Designing a minibinder against polyhydroxyalkanoic acid synthase

The binder covers a largely hydrophobic surface of polyhydroxyalkanoic acid synthase from Alphaproteobacteria, formed by strands and flanking helices and edged with charged side chains. All structures and binding outcomes here are computer predictions, and none has been measured.

Target sequence: MAETIKVDIPHKLGRPGARQRIDEGFAKLRQDMLGGMVKFEDTWTGDHLDFRARVMGQTVTGRLDILEEHVHVEVDLPMFLASIAEKLKGRLRKEGQVLLEKK

Starting binder, 75 residues: SEEARRRYERRLARALEIVDELLEDFVREGKAKYGEEYGEEIERLASIMRAILKFVVRPLSLLPYPLSPEADENN

This is the structural model for those sequences.
Amino acid sequence: MAETIKVDIPHKLGRPGARQRIDEGFAKLRQDMLGGMVKFEDTWTGDHLDFRARVMGQTVTGRLDILEEHVHVEVDLPMFLASIAEKLKGRLRKEGQVLLEKK
Amino acid sequence: SEEARRRYERRLARALEIVDELLEDFVREGKAKYGEEYGEEIERLASIMRAILKFVVRPLSLLPYPLSPEADENN
């Protein structure tokens, strides 16, 4: 059973601005991951992005939708990460990090 | 702005620190539960988890900071 993390991130960049920020982020991620032997693929369909990464033999997939005032992100994690992912989500929320859920 | 960038960088660093803390606990608990003979397998799994979680945390941290007045009420 895979665990899907769902995150809703508010923004005021407009759709094109948010798209550019996300493109820049994934471009940097690809650059940083070359030494880590990570393969990353992404496909845009309008303001919808499908992504897939292979990290140390594991496949991580996800999708992202850019809306006018927020970005919906869903990441499918391998089942062995489920408990860690829930703990991370709780710790980030408890410490005021807004990376994983909208408020 | 430069202050916003520094806040983002601190959030990212803190998120990565939390990932490391959770994985250290995972390794410690796994060794205690399954014994030291599985120690290498548990650490290998934690290394994979770390790489995946760092991959997930980094792009999510590149988006704009929340601008909710309620979140900043106590600034």

Mutations are always in the binder. Each variant is compared with the baseline, the best design so far, beginning with the starting binder.

1. Suppose Ile18→Leu is present. Would this make a poorer binder? Prediction: Yes, a poorer one. Ile18, in the binder's first helix, packs against target Leu88 and Arg91, but the variant has no reliable pose. Leucine is equally hydrophobic and branches further from the backbone, so shape probably matters here.

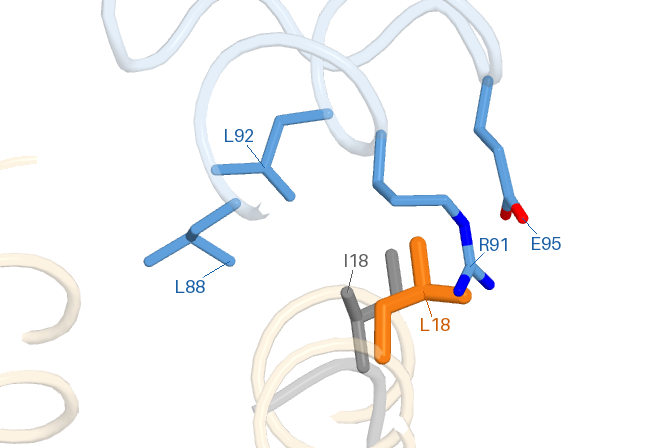
Ile18→Leu near target Leu88 and Arg91, with the old side chain gray, the new one orange and target residues blue. Throughout, dashed lines are the polar contacts of just the one model drawn; the description keeps to bonds found in a majority of the models.

2. Does Arg14→Lys favour or disfavour binding? Prediction: It disfavours binding. Arg14, in the first helix, forms a salt bridge with target Glu95 while lying near the like-charged target Arg91. Lysine keeps the charge, yet no dependable complex emerges. Arginine's reach and broad hydrogen-bonding tip may be needed.

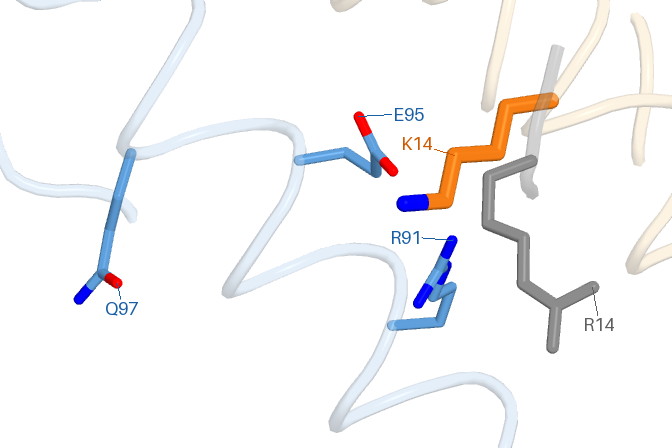
Arg14→Lys near target Arg91, Glu95 and Gln97.

3. Does Leu60→Val + Leu62→Ser loosen the binder's hold? Prediction: Yes, the hold is reduced. In the second helix, Leu60 grazes target Val7, Ile9, Val73 and Leu100, while Leu62 rests on target Gly25. The variant's placement is uncertain. Both mutations remove hydrophobic bulk, and their effects cannot be separated.

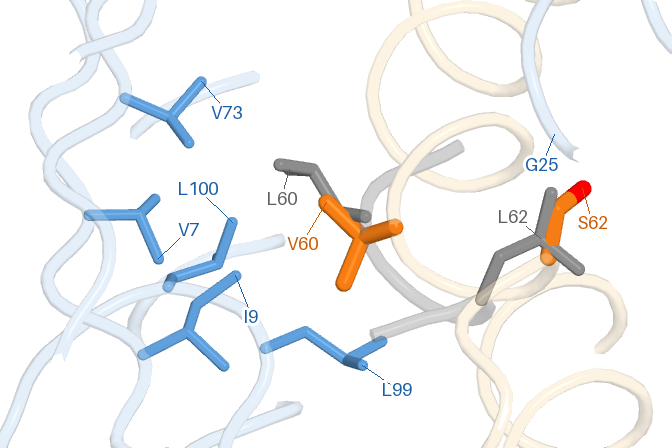
Leu60→Val + Leu62→Ser near target Val7, Ile9, Gly25 and Val73.

4. Suppose the binder carries Pro64→Arg. Would it bind more poorly? Prediction: No, it binds better. Pro64, in the second helix, only brushes target Pro10 and Arg21. Arginine packs against target Ile9, Val98 and Leu99 and hydrogen-bonds to the Val98 backbone, so its long stem and polar tip both seem useful. Binder Pro66 gains a backbone hydrogen bond to target Arg21 and binder Leu67 reaches target Ala18, although binder Leu63 leaves target Ile9. This variant becomes the baseline.

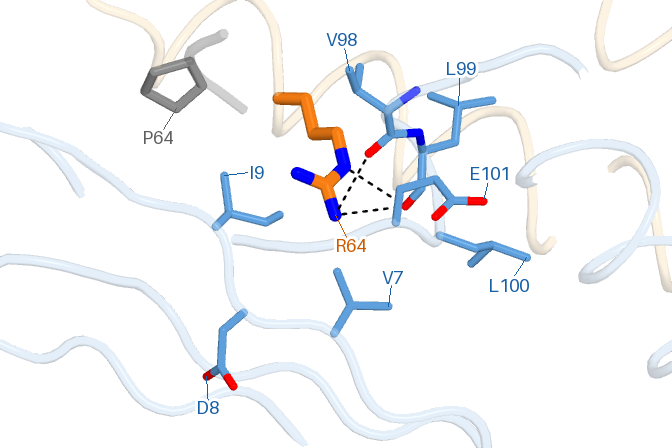
Pro64→Arg near target Ile9, Val98 and Leu99.

5. Comment on whether Ile52→Val + Glu73→Phe favours or disfavours binding. Prediction: It strongly disfavours binding. Ile52, in the second helix, sits against target Val55, Gln58, Val60 and Leu81, whereas Glu73, in a binder loop, has no steady partner. No convincing pose remains. A shorter side chain could underfill the patch at 52, but this pair alone cannot establish the cause.

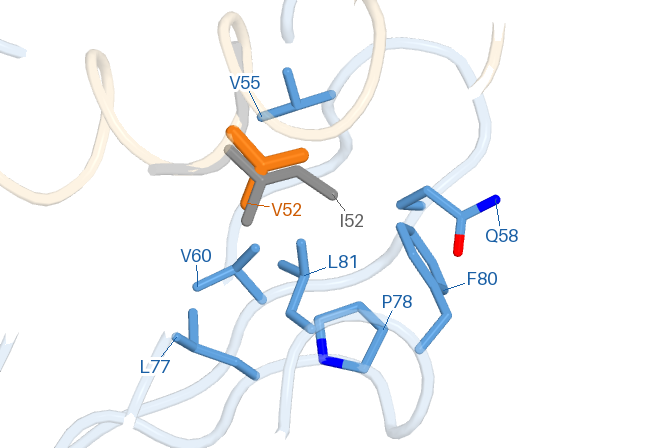
Ile52→Val near target Val55, Gln58, Val60 and Leu81.

6. May I ask whether Ser61→Ala + Leu67→Asn weakens the hold? Prediction: Yes, greatly. In the second helix, Ser61 just reaches target Leu99, and Leu67 nestles among target Ile9, His11, Ala18 and Val71. The variant cannot be placed with confidence. Polar asparagine seems ill suited to that mostly nonpolar site, though neither mutation is tested alone.

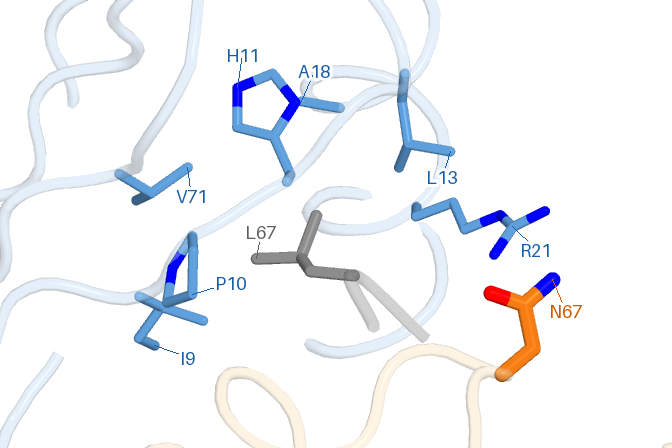
Leu67→Asn near target Ile9, His11, Ala18 and Val71.

7. Suppose Ile52→Val is present by itself. Would the binder be poorer? Prediction: Yes, much poorer. Isoleucine's packing against target Val55, Gln58, Val60 and Leu81 again gives way to an uncertain pose. Losing one methylene group is enough to account for variant 5, which suggests a close fit here.

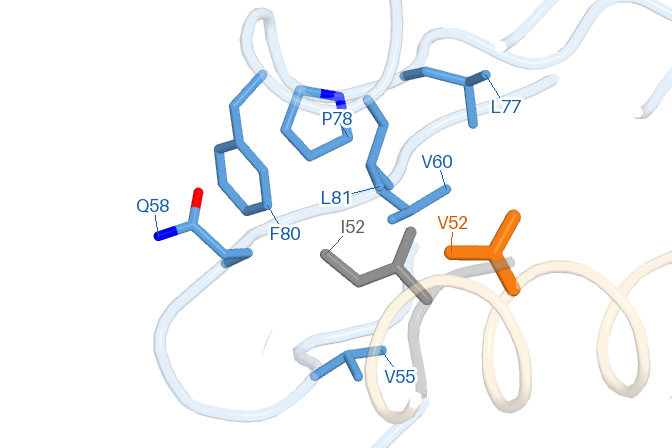
Ile52→Val near target Val55, Val60, Phe80 and Leu81.

8. Is binding favoured or disfavoured by Arg14→Gln? Prediction: It is strongly disfavoured. Neutral glutamine would ease any repulsion from target Arg91 but cannot form the salt bridge with target Glu95, and no reliable pose is found. Together with variant 2, this suggests that both arginine's charge and its shape matter.

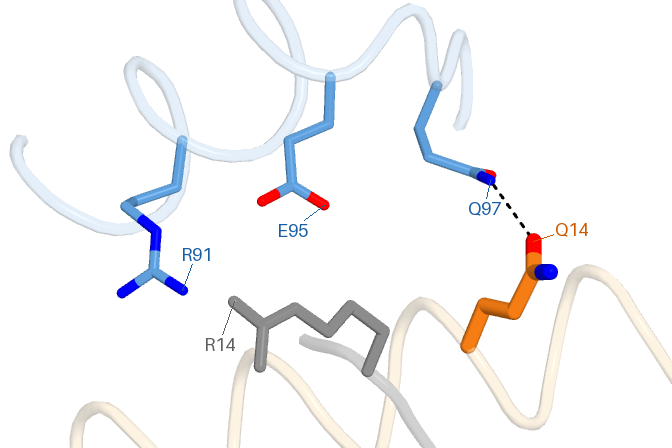
Arg14→Gln near target Arg91, Glu95 and Gln97.

9. Does Glu21→Ala + Arg64→Asn reduce how well the binder holds on? Prediction: Yes, sharply. Glu21, in the first helix, forms a salt bridge with target Arg91, which alanine cannot do. Asparagine at 64 has little of the stem that lies against target Ile9, Val98 and Leu99. Either loss could explain the lack of a dependable complex.

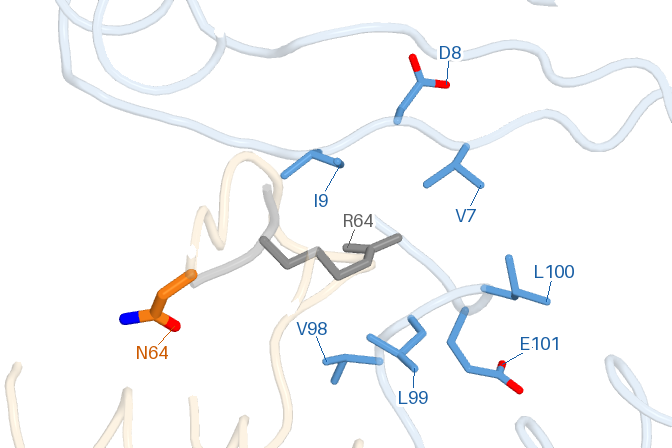
Arg64→Asn near target Ile9, Val98 and Leu99.

10. Suppose Ala15→Arg + Pro66→Ala is introduced. Would this make a poorer binder? Prediction: No, a far better one. Ala15, in the first helix, only skims target Leu88, Leu92 and Leu99. Arginine packs against target Leu92, Gln97 and Leu99 and hydrogen-bonds to Gln97. Ala66, in the second helix, keeps the backbone hydrogen bond to target Arg21 but gives up proline's packing there.

Elsewhere, binder Val57 and Leu60 settle onto target Leu99, while binder Phe26 and Leu53 leave target Ile84 and Leu81, respectively. The new arginine contacts offer a plausible explanation, but replacing proline may also help the helix. Both mutations join Arg64 in the baseline.

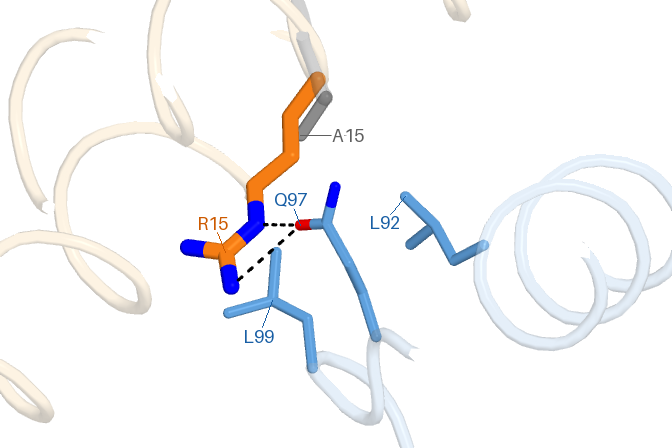
Ala15→Arg near target Leu92, Gln97 and Leu99.

11. Comment on whether Ser47→Asp + Glu73→Phe helps or hinders binding. Prediction: It does neither. Position 47, in the second helix, only grazes target Met56 with either side chain. Phe73 gives the loop new packing against target Glu24 and Gly25, perhaps too exposed to count for much. The baseline stays.

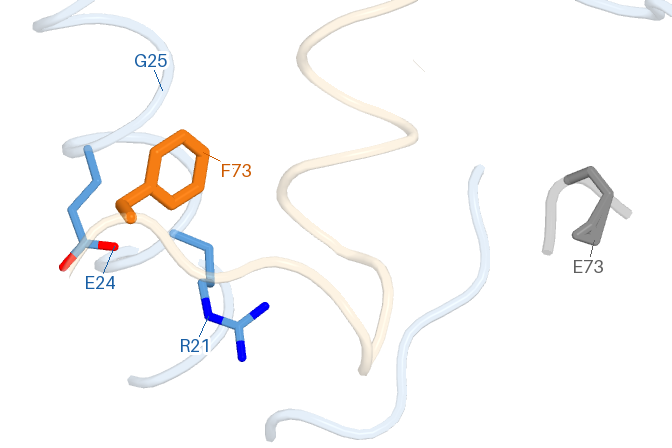
Glu73→Phe near target Arg21, Glu24 and Gly25.

12. Does Glu73→Phe alone loosen the hold? Prediction: No, the hold is about the same. The previously unengaged position again meets target Glu24 and Gly25. As in variant 11, binder Ile18 gains target Glu95, binder Leu53 gains target Leu88, and the backbone of binder Ser68 hydrogen-bonds to target Arg21. These extra contacts bring no clear predicted benefit, and the mutation is not kept.

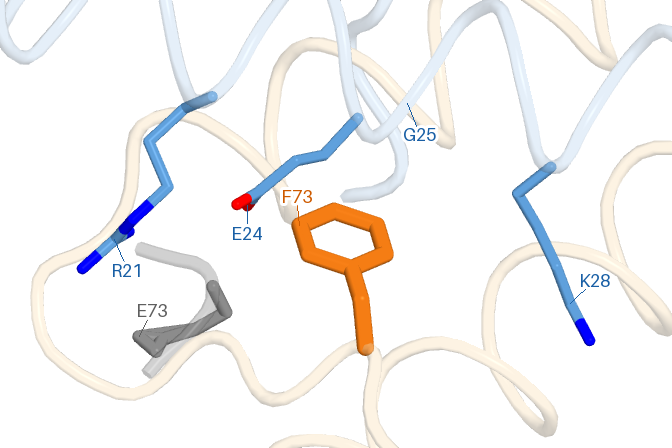
Glu73→Phe near target Arg21, Glu24, Gly25 and Lys28.

13. Suppose Leu22→Val + Glu73→Phe is present. Would the binder be poorer? Prediction: No, about as good as before. In the first helix, Val22 keeps leucine's contacts with target Leu88 and Arg91 and trades target Lys87 for Ile84. Phe73 sits as before, while binder Arg15 shifts its hydrogen bonding to the backbone of target Gln97 and Val98. Since Phe73 alone is neutral, position 22 appears to tolerate a smaller hydrophobic residue. The baseline stands.

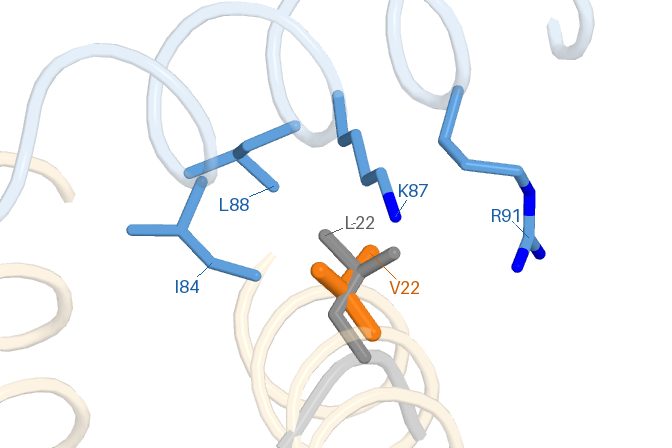
Leu22→Val near target Ile84, Lys87, Leu88 and Arg91.

14. Does Glu21→Tyr + Arg64→Pro favour or disfavour binding? Prediction: It strongly disfavours binding. Tyrosine lacks the charge to pair with target Arg91, and proline lacks arginine's reach toward target Ile9 and Leu99. The pose becomes uncertain. Variant 4 suggests that restoring proline carries a cost, but Glu21 is never changed alone, so its share is unknown.

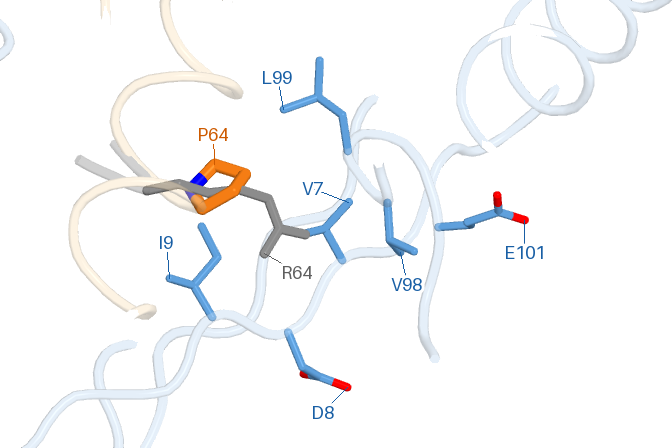
Arg64→Pro near target Ile9, Val98 and Leu99.

15. Might Leu45→Phe + Leu60→Lys weaken the hold? Prediction: Yes, severely. In the second helix, Leu45 packs against target Phe80, and Leu60 against target Val73 and Leu99. No trustworthy pose is found. Lysine may bury a charge among nonpolar residues, and phenylalanine may crowd its neighbour, so either could be responsible.

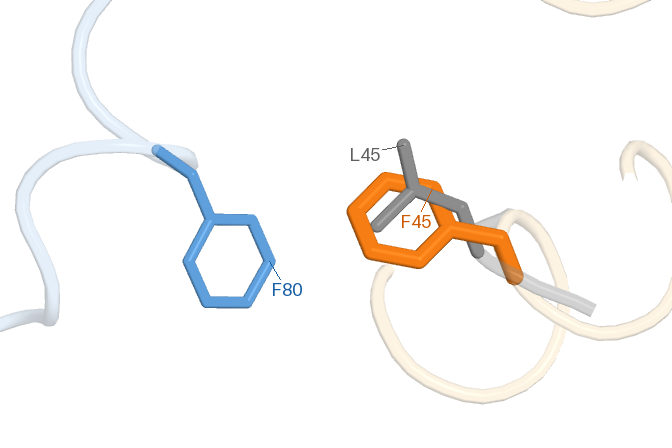
Leu45→Phe near target Phe80.

16. Suppose the binder carries Arg15→Met + Leu67→Trp. Would it bind more poorly? Prediction: Yes, far more poorly. Methionine could cover target Leu92 and Leu99 but cannot reproduce arginine's hydrogen bond to target Gln97. Tryptophan may be too large for leucine's place among target Ile9, Ala18 and Val71. With both changed and no reliable pose, these explanations remain inferences.

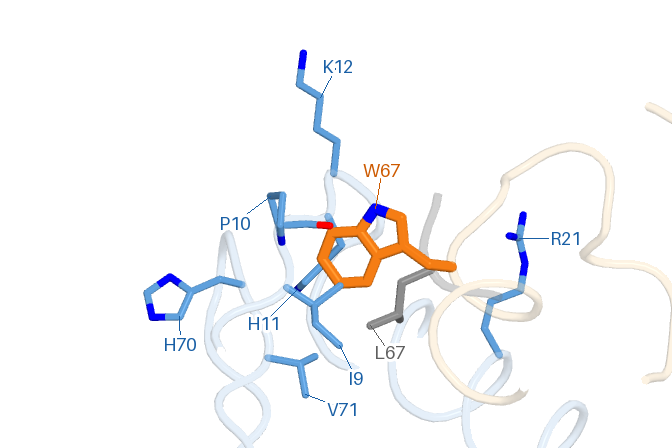
Leu67→Trp near target Ile9, His11, Arg21 and Val71.

The best design is variant 10, which carries Ala15→Arg + Pro64→Arg + Pro66→Ala. It has a confidently modelled interface and is predicted to bind far better than the starting binder.

Final binder: SEEARRRYERRLARRLEIVDELLEDFVREGKAKYGEEYGEEIERLASIMRAILKFVVRPLSLLRYALSPEADENN

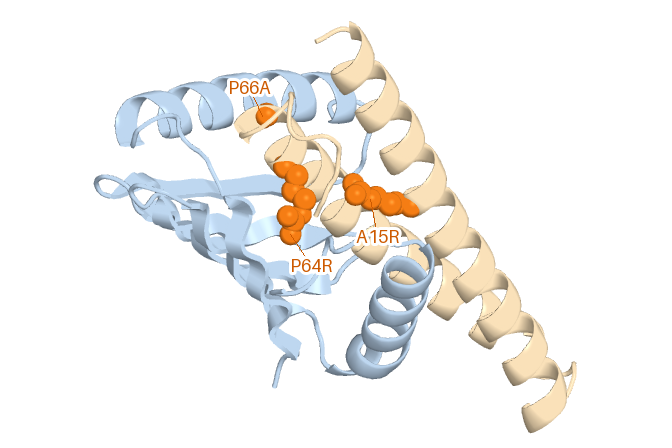
The final complex, with the target pale blue, the binder pale orange and side chains that differ from the start as orange spheres.

For this target, the predictions favour closely fitted hydrophobic packing bordered by long charged side chains. Single mutations support isoleucine at binder 18 against target Leu88, isoleucine at 52 against target Val55 and Leu81, arginine at 14 beside target Glu95, and arginine at 64 along target Ile9 and Leu99. Paired mutations give less certain support to binder Arg15 beside target Gln97, Ala66, Glu21 opposite target Arg91, and leucines at 45, 60, 62 and 67. Binder Met49 and Phe55 also cover hydrophobic patches but are untested.

Binder positions 22, 47 and 73 accept the substitutions tried without a predicted gain. The predictions argue against even conservative swaps at 14, 18 and 52 and, more tentatively, against polar residues at the leucine sites or large rings at 45 and 67.